Biochemist: The target is an ERCC4 domain-containing protein from Ruminococcus.

Target sequence: MKTVRCTKLSNNDEKKDFMKKVTILVDTREQQNSHITEVFSNLGIMFKSQKLDFGDYSFIVDGKDFSRSCVVERKADINEVYGNVTSDRERIEKELDTISRNAQQCTFMLEKCSGWEHLKGFELSEMQAGKQGRKVCNIGATVYSTLQAWRCGNRYSFSVEFVPETNRSALKILEVFFWYYHNYKKQTAPRR

Starting minibinder: MITIEELFKKDGIPEKQIKIALEMIEEAPENDPDMSDEAEQDMIDWIRLLLTANMDKLSSEDSQ

Folding the sequences together gives this model.
Amino acid sequence: MKTVRCTKLSNNDEKKDFMKKVTILVDTREQQNSHITEVFSNLGIMFKSQKLDFGDYSFIVDGKDFSRSCVVERKADINEVYGNVTSDRERIEKELDTISRNAQQCTFMLEKCSGWEHLKGFELSEMQAGKQGRKVCNIGATVYSTLQAWRCGNRYSFSVEFVPETNRSALKILEVFFWYYHNYKKQTAPRR
Amino acid sequence: MITIEELFKKDGIPEKQIKIALEMIEEAPENDPDMSDEAEQDMIDWIRLLLTANMDKLSSEDSQ
């Protein structure tokens, strides 16, 4: 049985206006993301495929394309990030440098991870470790240290958001874009 | 107190979308009994807002 406090509908007209007007841009190279696009469809959020210069997701609202200003970079799990920070490190650092020079906001969205403590303590299963040379590998410690070294002190400019259950990834993306646009409007609003 | 389903029906959200929303809400991250009431309410509020803002795009068979 699922009961909640009876609450009235949100009176935030700004959020409603944004959600009606936004078109989510999905990079043409983004794969295995039906769990995100199906949620957009089910919630009535407009989205389309578009090649992005960087990042996996961005948005258009009121005719303005934010794909070089505000992006989300999706990582499907901790193992993917481990590959990025080890074997793909040079390529990923070049990408982070490009993002840091061009975008005002980059959000690194890590799916299937509940937070920094989960990440820091993550270990490969024995089967996965076997495929990587039969070492017990605390890959989470490596990923944690690298992400903190990259983002703390602004060596590269990005924030980290965790999405433990991937059926909520679309909601996280919308949240990031709404608040970015909210602040964008305040920074560019005519003086009164 | 009312059920989430009853709340969404009061909002006019179509039954199909209510089912989908309940799946997202009930499969909350970690299925954690420690999830705060505030965090859960925020998620419900976001889903409710999204659905009500876009109801005209979420057609139903009886809208014709």

Structural biologist: All the structures and outcomes here are computed predictions about the interface, not measurements.

Biochemist: The first step is Ala28Val, in the binder's second helix. Does it bind better or worse than the starting design?

Structural biologist: Neither; predicted binding is about the same. Alanine only grazes the target's Glu165 and Arg168, while valine rests against Glu165. That extra contact brings no clear benefit, so the starting design stays.

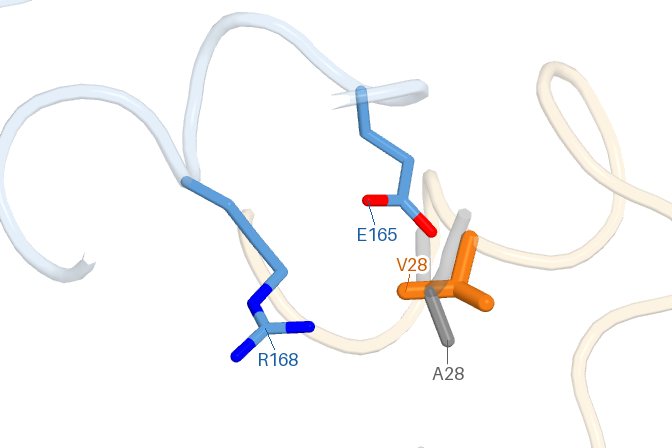
Ala28Val near target Glu165 and Arg168, with the old side chain gray, the new one orange and target residues blue. Only one of the repeated predictions is pictured each time, with dashes for its possible hydrogen bonds; the description keeps to bonds found in a majority of the models.

Biochemist: What are Met24Gln and Asn54Asp together likely to do to binding?

Structural biologist: Likely diminish it, and neither is kept. Met24, in the second helix, brushes target Val39 and Asn167. Asn54, in the third, hydrogen-bonds to the target's Leu43 backbone and lies against Gly44. The variant can't be placed reliably, so its contacts are unknown. Aspartate lacks asparagine's hydrogen-bond donor, which may matter, but either edit could be responsible.

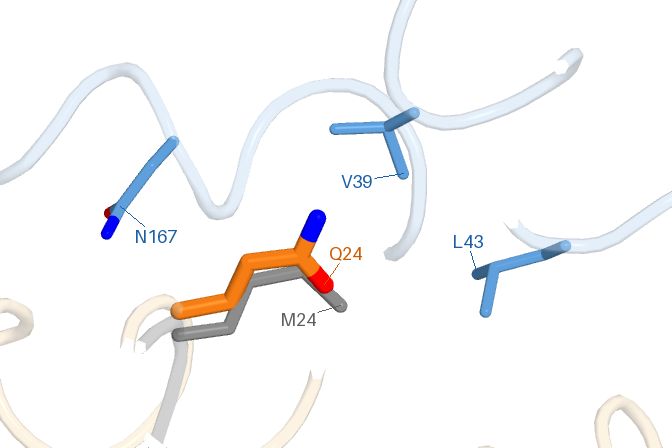
Met24Gln with target Val39, Leu43 and Asn167.

Biochemist: With Glu27Arg and Leu50Val, does the binder hold more tightly or more loosely?

Structural biologist: Much more tightly, by prediction, and both edits carry forward. Position 27, in the second helix, trades a hydrogen bond to target Asn167 for a glancing touch. In the third helix, Val50 keeps leucine's hydrophobic contacts with target Met19, Leu43 and Ile45, but no longer reaches Leu174. Binder Asp32 gains a salt bridge to target Arg168, and binder Asn54 a hydrogen bond to the target's Gly44 backbone. Perhaps the smaller residue lets the helix settle, though I can't separate the two edits.

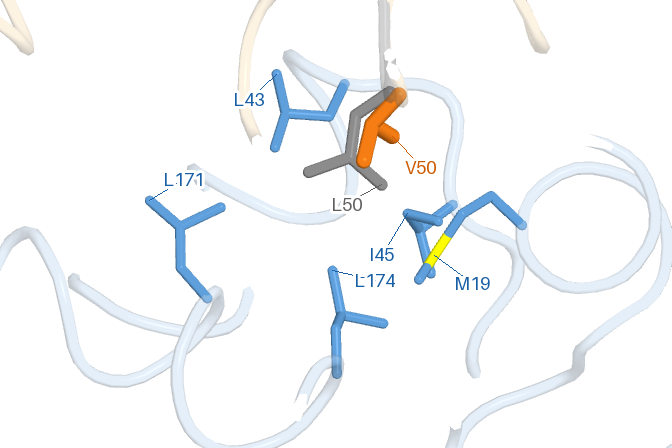
Leu50Val with target Met19, Leu43, Ile45, Leu171 and Leu174.

Biochemist: Is binding worse or better with Ile4Ala and Met43Phe added?

Structural biologist: Better in the prediction, making this the best design so far. In the first helix, Ala4 only skims target Lys2 and Val4, without isoleucine's packing or its backbone hydrogen bond to Lys2. In the third, Phe43 keeps methionine's contact with target Arg168 and adds Leu171, a plausible fit for a broad, nonpolar ring. Binder Glu40 also replaces Asp32 as the salt-bridge partner of Arg168. Neither edit can take sole credit.

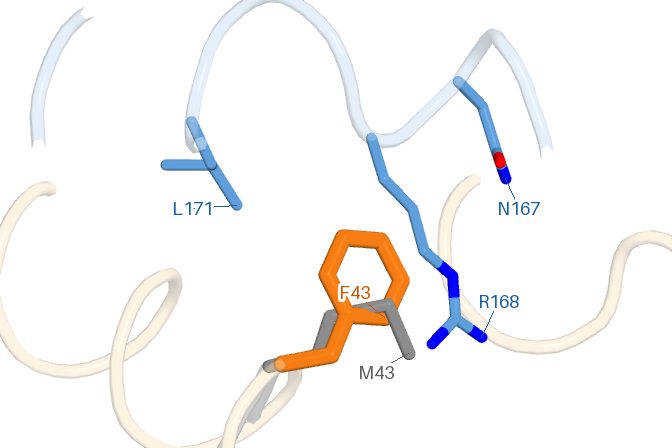
Met43Phe with target Asn167, Arg168 and Leu171.

Biochemist: I'm considering Ala53Tyr, in the third helix. Does it bind better or worse than the best design so far?

Structural biologist: Far worse; predicted binding drops sharply, so alanine stays. Its methyl group sits against target Lys16 and Lys20. With tyrosine, no dependable arrangement of the complex emerges, and I suspect the ring is too large for that space.

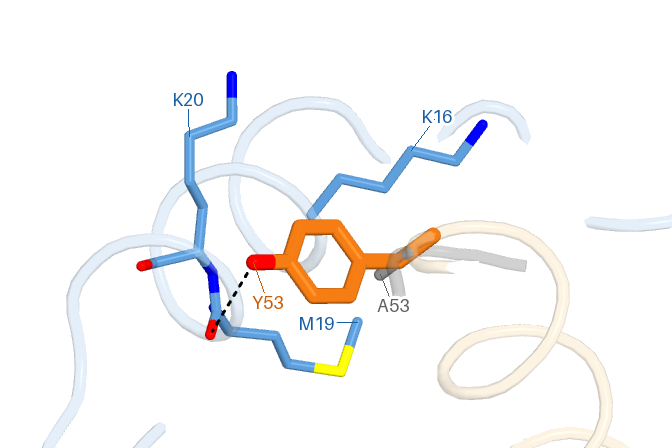
Ala53Tyr with target Lys16, Met19 and Lys20.

Biochemist: What is Ala53Val likely to do?

Structural biologist: Likely weaken binding, so it's set aside. Valine still meets target Lys16 and Lys20 and adds Met19, while binder Trp46 shifts from target Leu171 toward Leu174 and Phe178. Both larger residues fare worse than alanine, which suggests that bulk here disturbs how the helix sits.

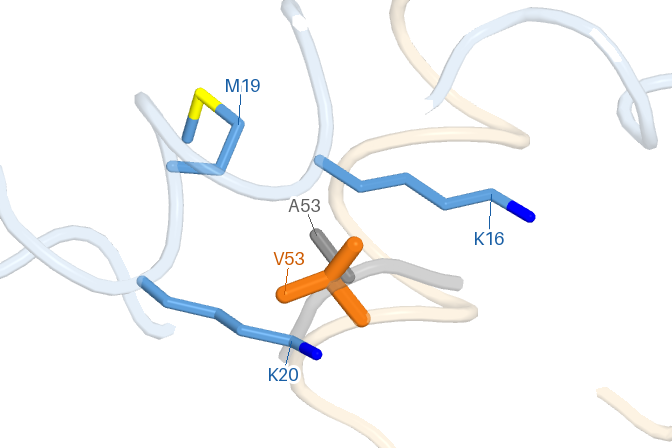
Ala53Val with target Lys16, Met19 and Lys20.

Biochemist: Does Glu38Pro, in the third helix, make the grip tighter or looser?

Structural biologist: Looser in the model, so glutamate stays. Neither residue touches the target consistently. Elsewhere, binder Met35 loses target Arg168, binder Asp45 loses its hydrogen bond to target Thr7, and binder Arg27 comes near the like-charged target Lys2. Proline restricts the backbone and may reposition its neighbors.

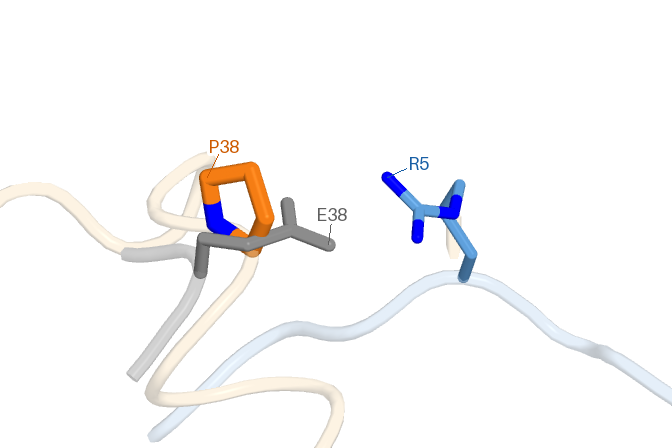
Glu38Pro with target Arg5.

Biochemist: Is binding worse or better with Arg27Lys and Asn54Gly?

Structural biologist: It's predicted to be much worse, and both are dropped. Arg27 lies against target Asn167, whereas lysine only brushes it and Glu165. Asn54 hydrogen-bonds to the target backbone at Met19, Leu43 and Gly44; glycine makes no lasting contact. Losing that amide, and putting flexible glycine in a helix, is a plausible cause, though the lysine may contribute.

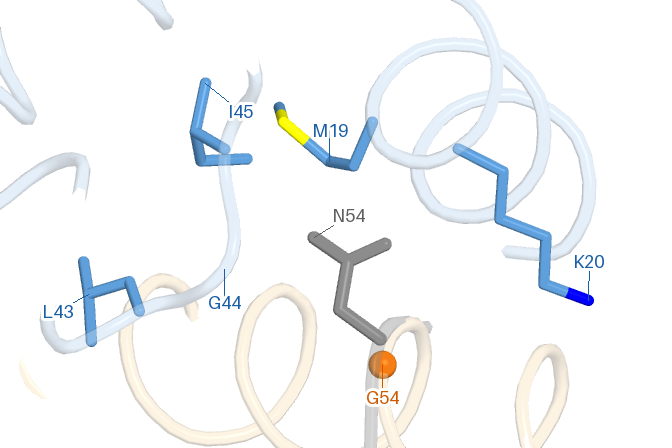
Asn54Gly with target Met19, Lys20, Leu43, Gly44 and Ile45.

Biochemist: Suppose I order Glu26Lys, in the second helix. Does it bind better or worse?

Structural biologist: Better; predicted binding improves, and this becomes the best design so far. Neither side chain has a steady target partner, so direct contacts don't explain it. Nearby, binder Ala28 now nestles against target Arg168 and hydrogen-bonds to it through its own backbone, while binder Met1 leaves the target's N-terminal stretch. The charge reversal may act indirectly, by shifting the helix.

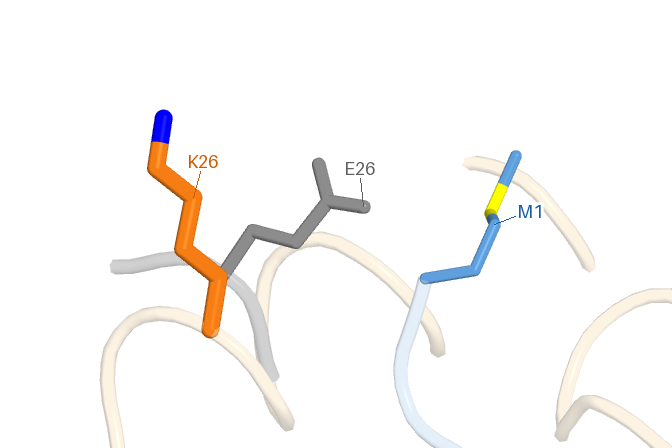
Glu26Lys with target Met1.

Biochemist: What are Phe43Ser and Asp45Ile, both in the third helix, likely to do?

Structural biologist: Likely reduce binding a great deal, so neither is kept. Serine still touches target Arg168 but loses Leu171. Ile45 extends aspartate's contact with target Leu9 to Val4, Cys6, Thr7 and Lys8, yet binder Ala28 comes off Arg168. The missing ring may be the problem, or isoleucine may pull the binder out of position.

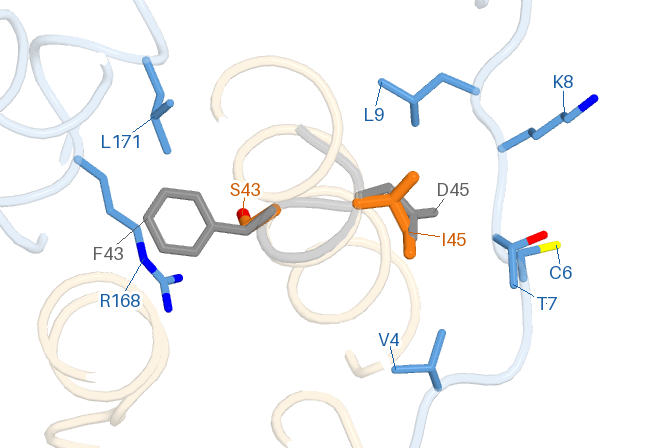
Asp45Ile and Phe43Ser with target Val4, Cys6, Thr7, Lys8, Leu9, Arg168 and Leu171.

Biochemist: And Asn31Val with Ile44Ala: tighter or looser?

Structural biologist: Far looser, as modelled, so both are discarded. Asn31, in the loop after the second helix, hydrogen-bonds to target Glu165; valine can only lean on it. Ile44, in the third helix, covers target Lys2 and Val4, while alanine scarcely reaches Val4. Binder Ile2 also loses its backbone pairing with Val4. Both edits remove something plausibly useful.

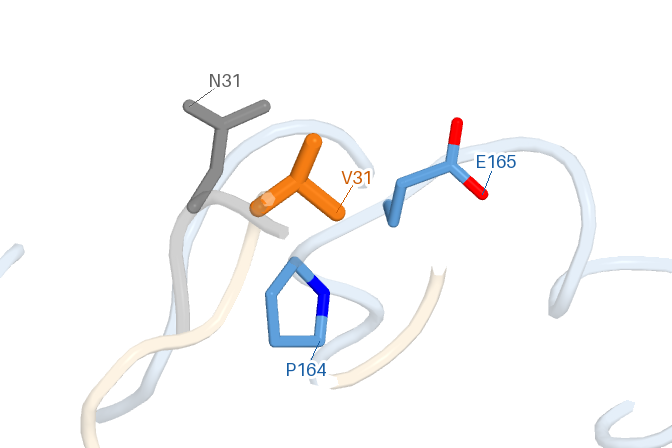
Asn31Val with target Pro164 and Glu165.

Biochemist: Is binding worse or better with Ala28Val on the present design?

Structural biologist: Much worse, the prediction says, so alanine remains. Valine loses alanine's packing and backbone hydrogen bond with target Arg168, and only grazes Glu165 and Asn167. Binder Arg27 also loses its salt bridge to target Glu165. This edit is neutral in the starting design, where alanine hardly touches the target; presumably size matters once the helix sits close.

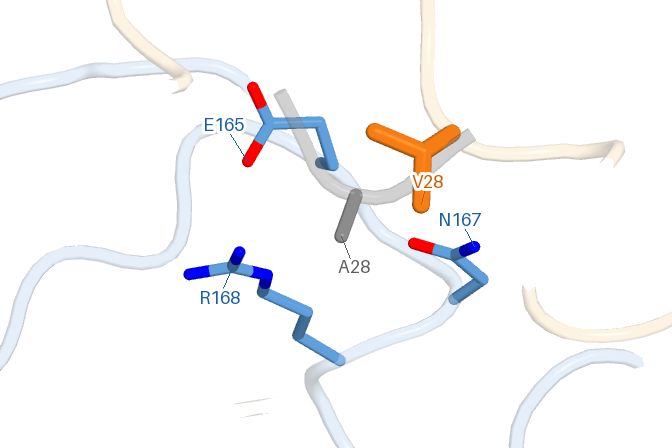
Ala28Val with target Glu165, Asn167 and Arg168.

Biochemist: Does a variant with Met35Gln and Glu38Tyr bind better or worse than the best design so far?

Structural biologist: Worse; computed binding falls, and we keep neither. Met35, in the loop, lies against target Arg168, and Glu38 by now forms a salt bridge with target Arg5. Neither replacement holds a steady contact, and binder Ala28 loses Arg168 too. Glutamine is more polar and tyrosine lacks the negative charge, so either could contribute.

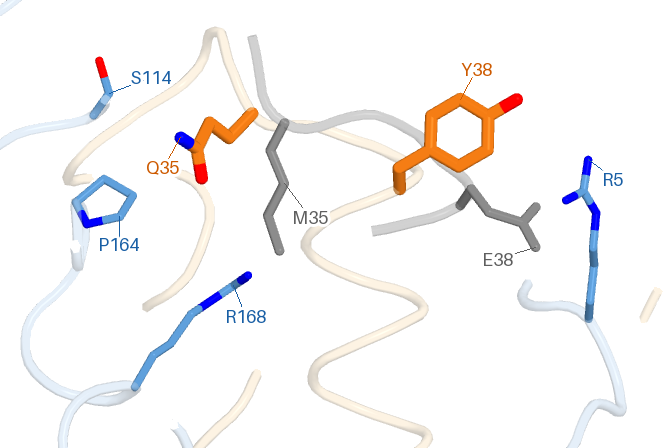
Met35Gln and Glu38Tyr with target Arg5, Ser114, Pro164 and Arg168.

Biochemist: What are Asp32Ile and Glu38Met likely to do?

Structural biologist: Likely weaken binding severely, so both acids stay. Asp32, in the loop, touches target Pro164 and again pairs with Arg168, while Glu38 pairs with target Arg5. The variant's position on the target is too uncertain to read contacts from, but uncharged side chains can't form either salt bridge, which may explain the drop.

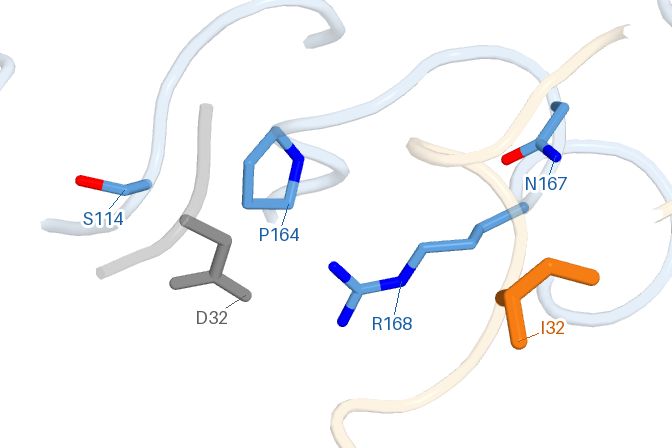
Asp32Ile, with the variant laid onto the earlier design's pose, near target Ser114, Pro164, Asn167 and Arg168.

Biochemist: Does Ile2Leu, in the binder's N-terminal tail, tighten or loosen its hold?

Structural biologist: Neither; it's expected to bind about as well, and isoleucine stays. Leucine loses the contact with target Cys6 but keeps the backbone-to-backbone hydrogen bond with target Val4. The main chain seems to matter more here than the side chain.

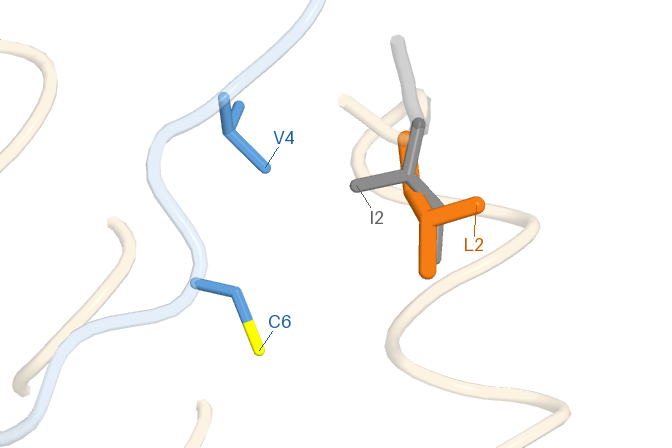
Ile2Leu with target Val4 and Cys6.

Biochemist: Is binding worse or better with Ile44Trp and Val50Leu?

Structural biologist: Far worse by prediction, so neither carries forward. Trp44 keeps target Val4 but loses Lys2. Leu50 meets the same target Met19, Leu43 and Ile45 as valine, while binder Arg27 and Ala28 lose target Asn167 and Arg168, respectively. Added bulk may displace the binder. That fits the earlier gain with valine, but position 50 never changes alone.

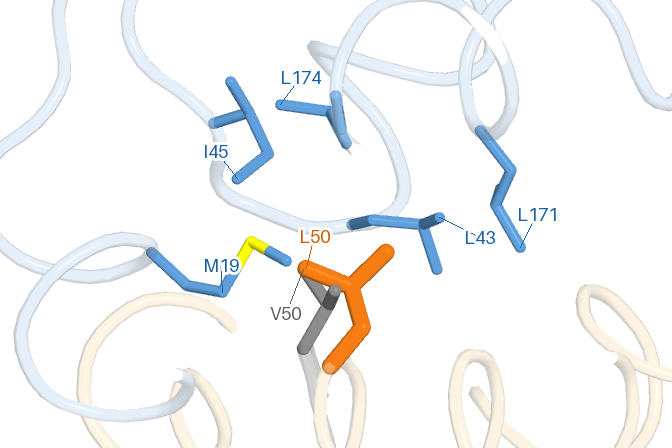
Val50Leu with target Met19, Leu43, Ile45, Leu171 and Leu174.

Biochemist: I'm weighing Ile2Trp with Gln41Trp. Does that bind better or worse?

Structural biologist: Neither; predicted binding is about level, so the best design so far stands. Trp2 keeps the backbone bond to target Val4 and the contact with Cys6. In the third helix, Trp41 gives up glutamine's hydrogen bond to the target's Arg5 backbone, but lies against Val4 as well as Arg5. Binder Arg48 loses its bond to the target's Thr7 backbone. New packing may offset the lost hydrogen bonds.

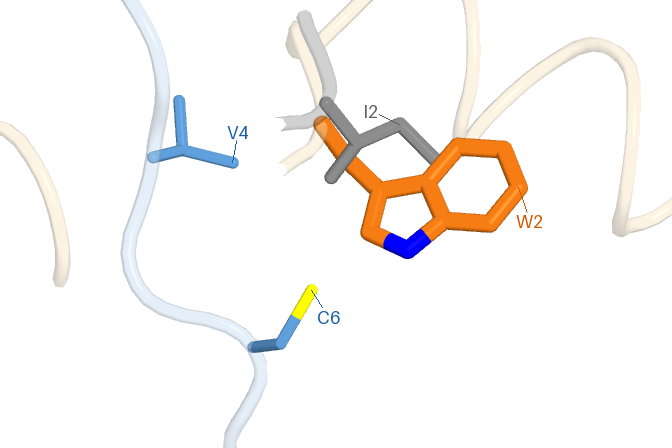
Ile2Trp with target Val4 and Cys6.

Biochemist: Which design comes out best overall?

Structural biologist: The one carrying Ile4Ala, Glu26Lys, Glu27Arg, Met43Phe and Leu50Val. It's predicted to bind far better than the starting design, with a confidently modelled interface.

Final sequence: MITAEELFKKDGIPEKQIKIALEMIKRAPENDPDMSDEAEQDFIDWIRLVLTANMDKLSSEDSQ

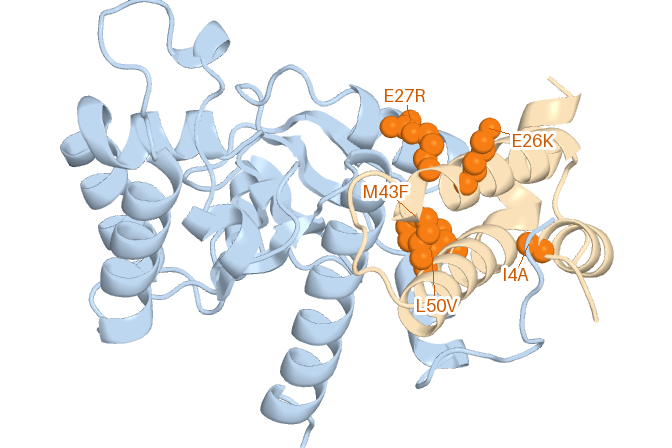
The whole final complex, with the target pale blue, the binder pale orange and side chains that differ from the start as orange spheres.

Biochemist: So what does this target want from a binder?

Structural biologist: The predictions favor a third helix with a well-fitted hydrophobic face. Binder Phe43, Trp46 and Ile47 meet target Leu171, Val50 meets target Met19, Leu43 and Ile45, and Ile44 covers target Lys2 and Val4. Binder position 53 is best kept small, and the amide of Asn54 suits the target backbone at Leu43 and Gly44.

Around that face, they favor complementary polar groups on the binder: acids at 32 and 38 for target Arg168 and Arg5, and Arg27 and Asn31 for target Glu165. Binder Ala28 allows a close approach to Arg168, and Lys26 seems to help indirectly. Binder position 2 pairs through its backbone and tolerates the large hydrophobic residues tried.

The predictions argue against bulk at binder positions 28 and 53 and proline at 38. Less certainly, because those edits come in pairs, they discourage enlarging Val50, resizing Ile44, or removing the Phe43 ring, the Asn54 amide or the salt-bridging acids.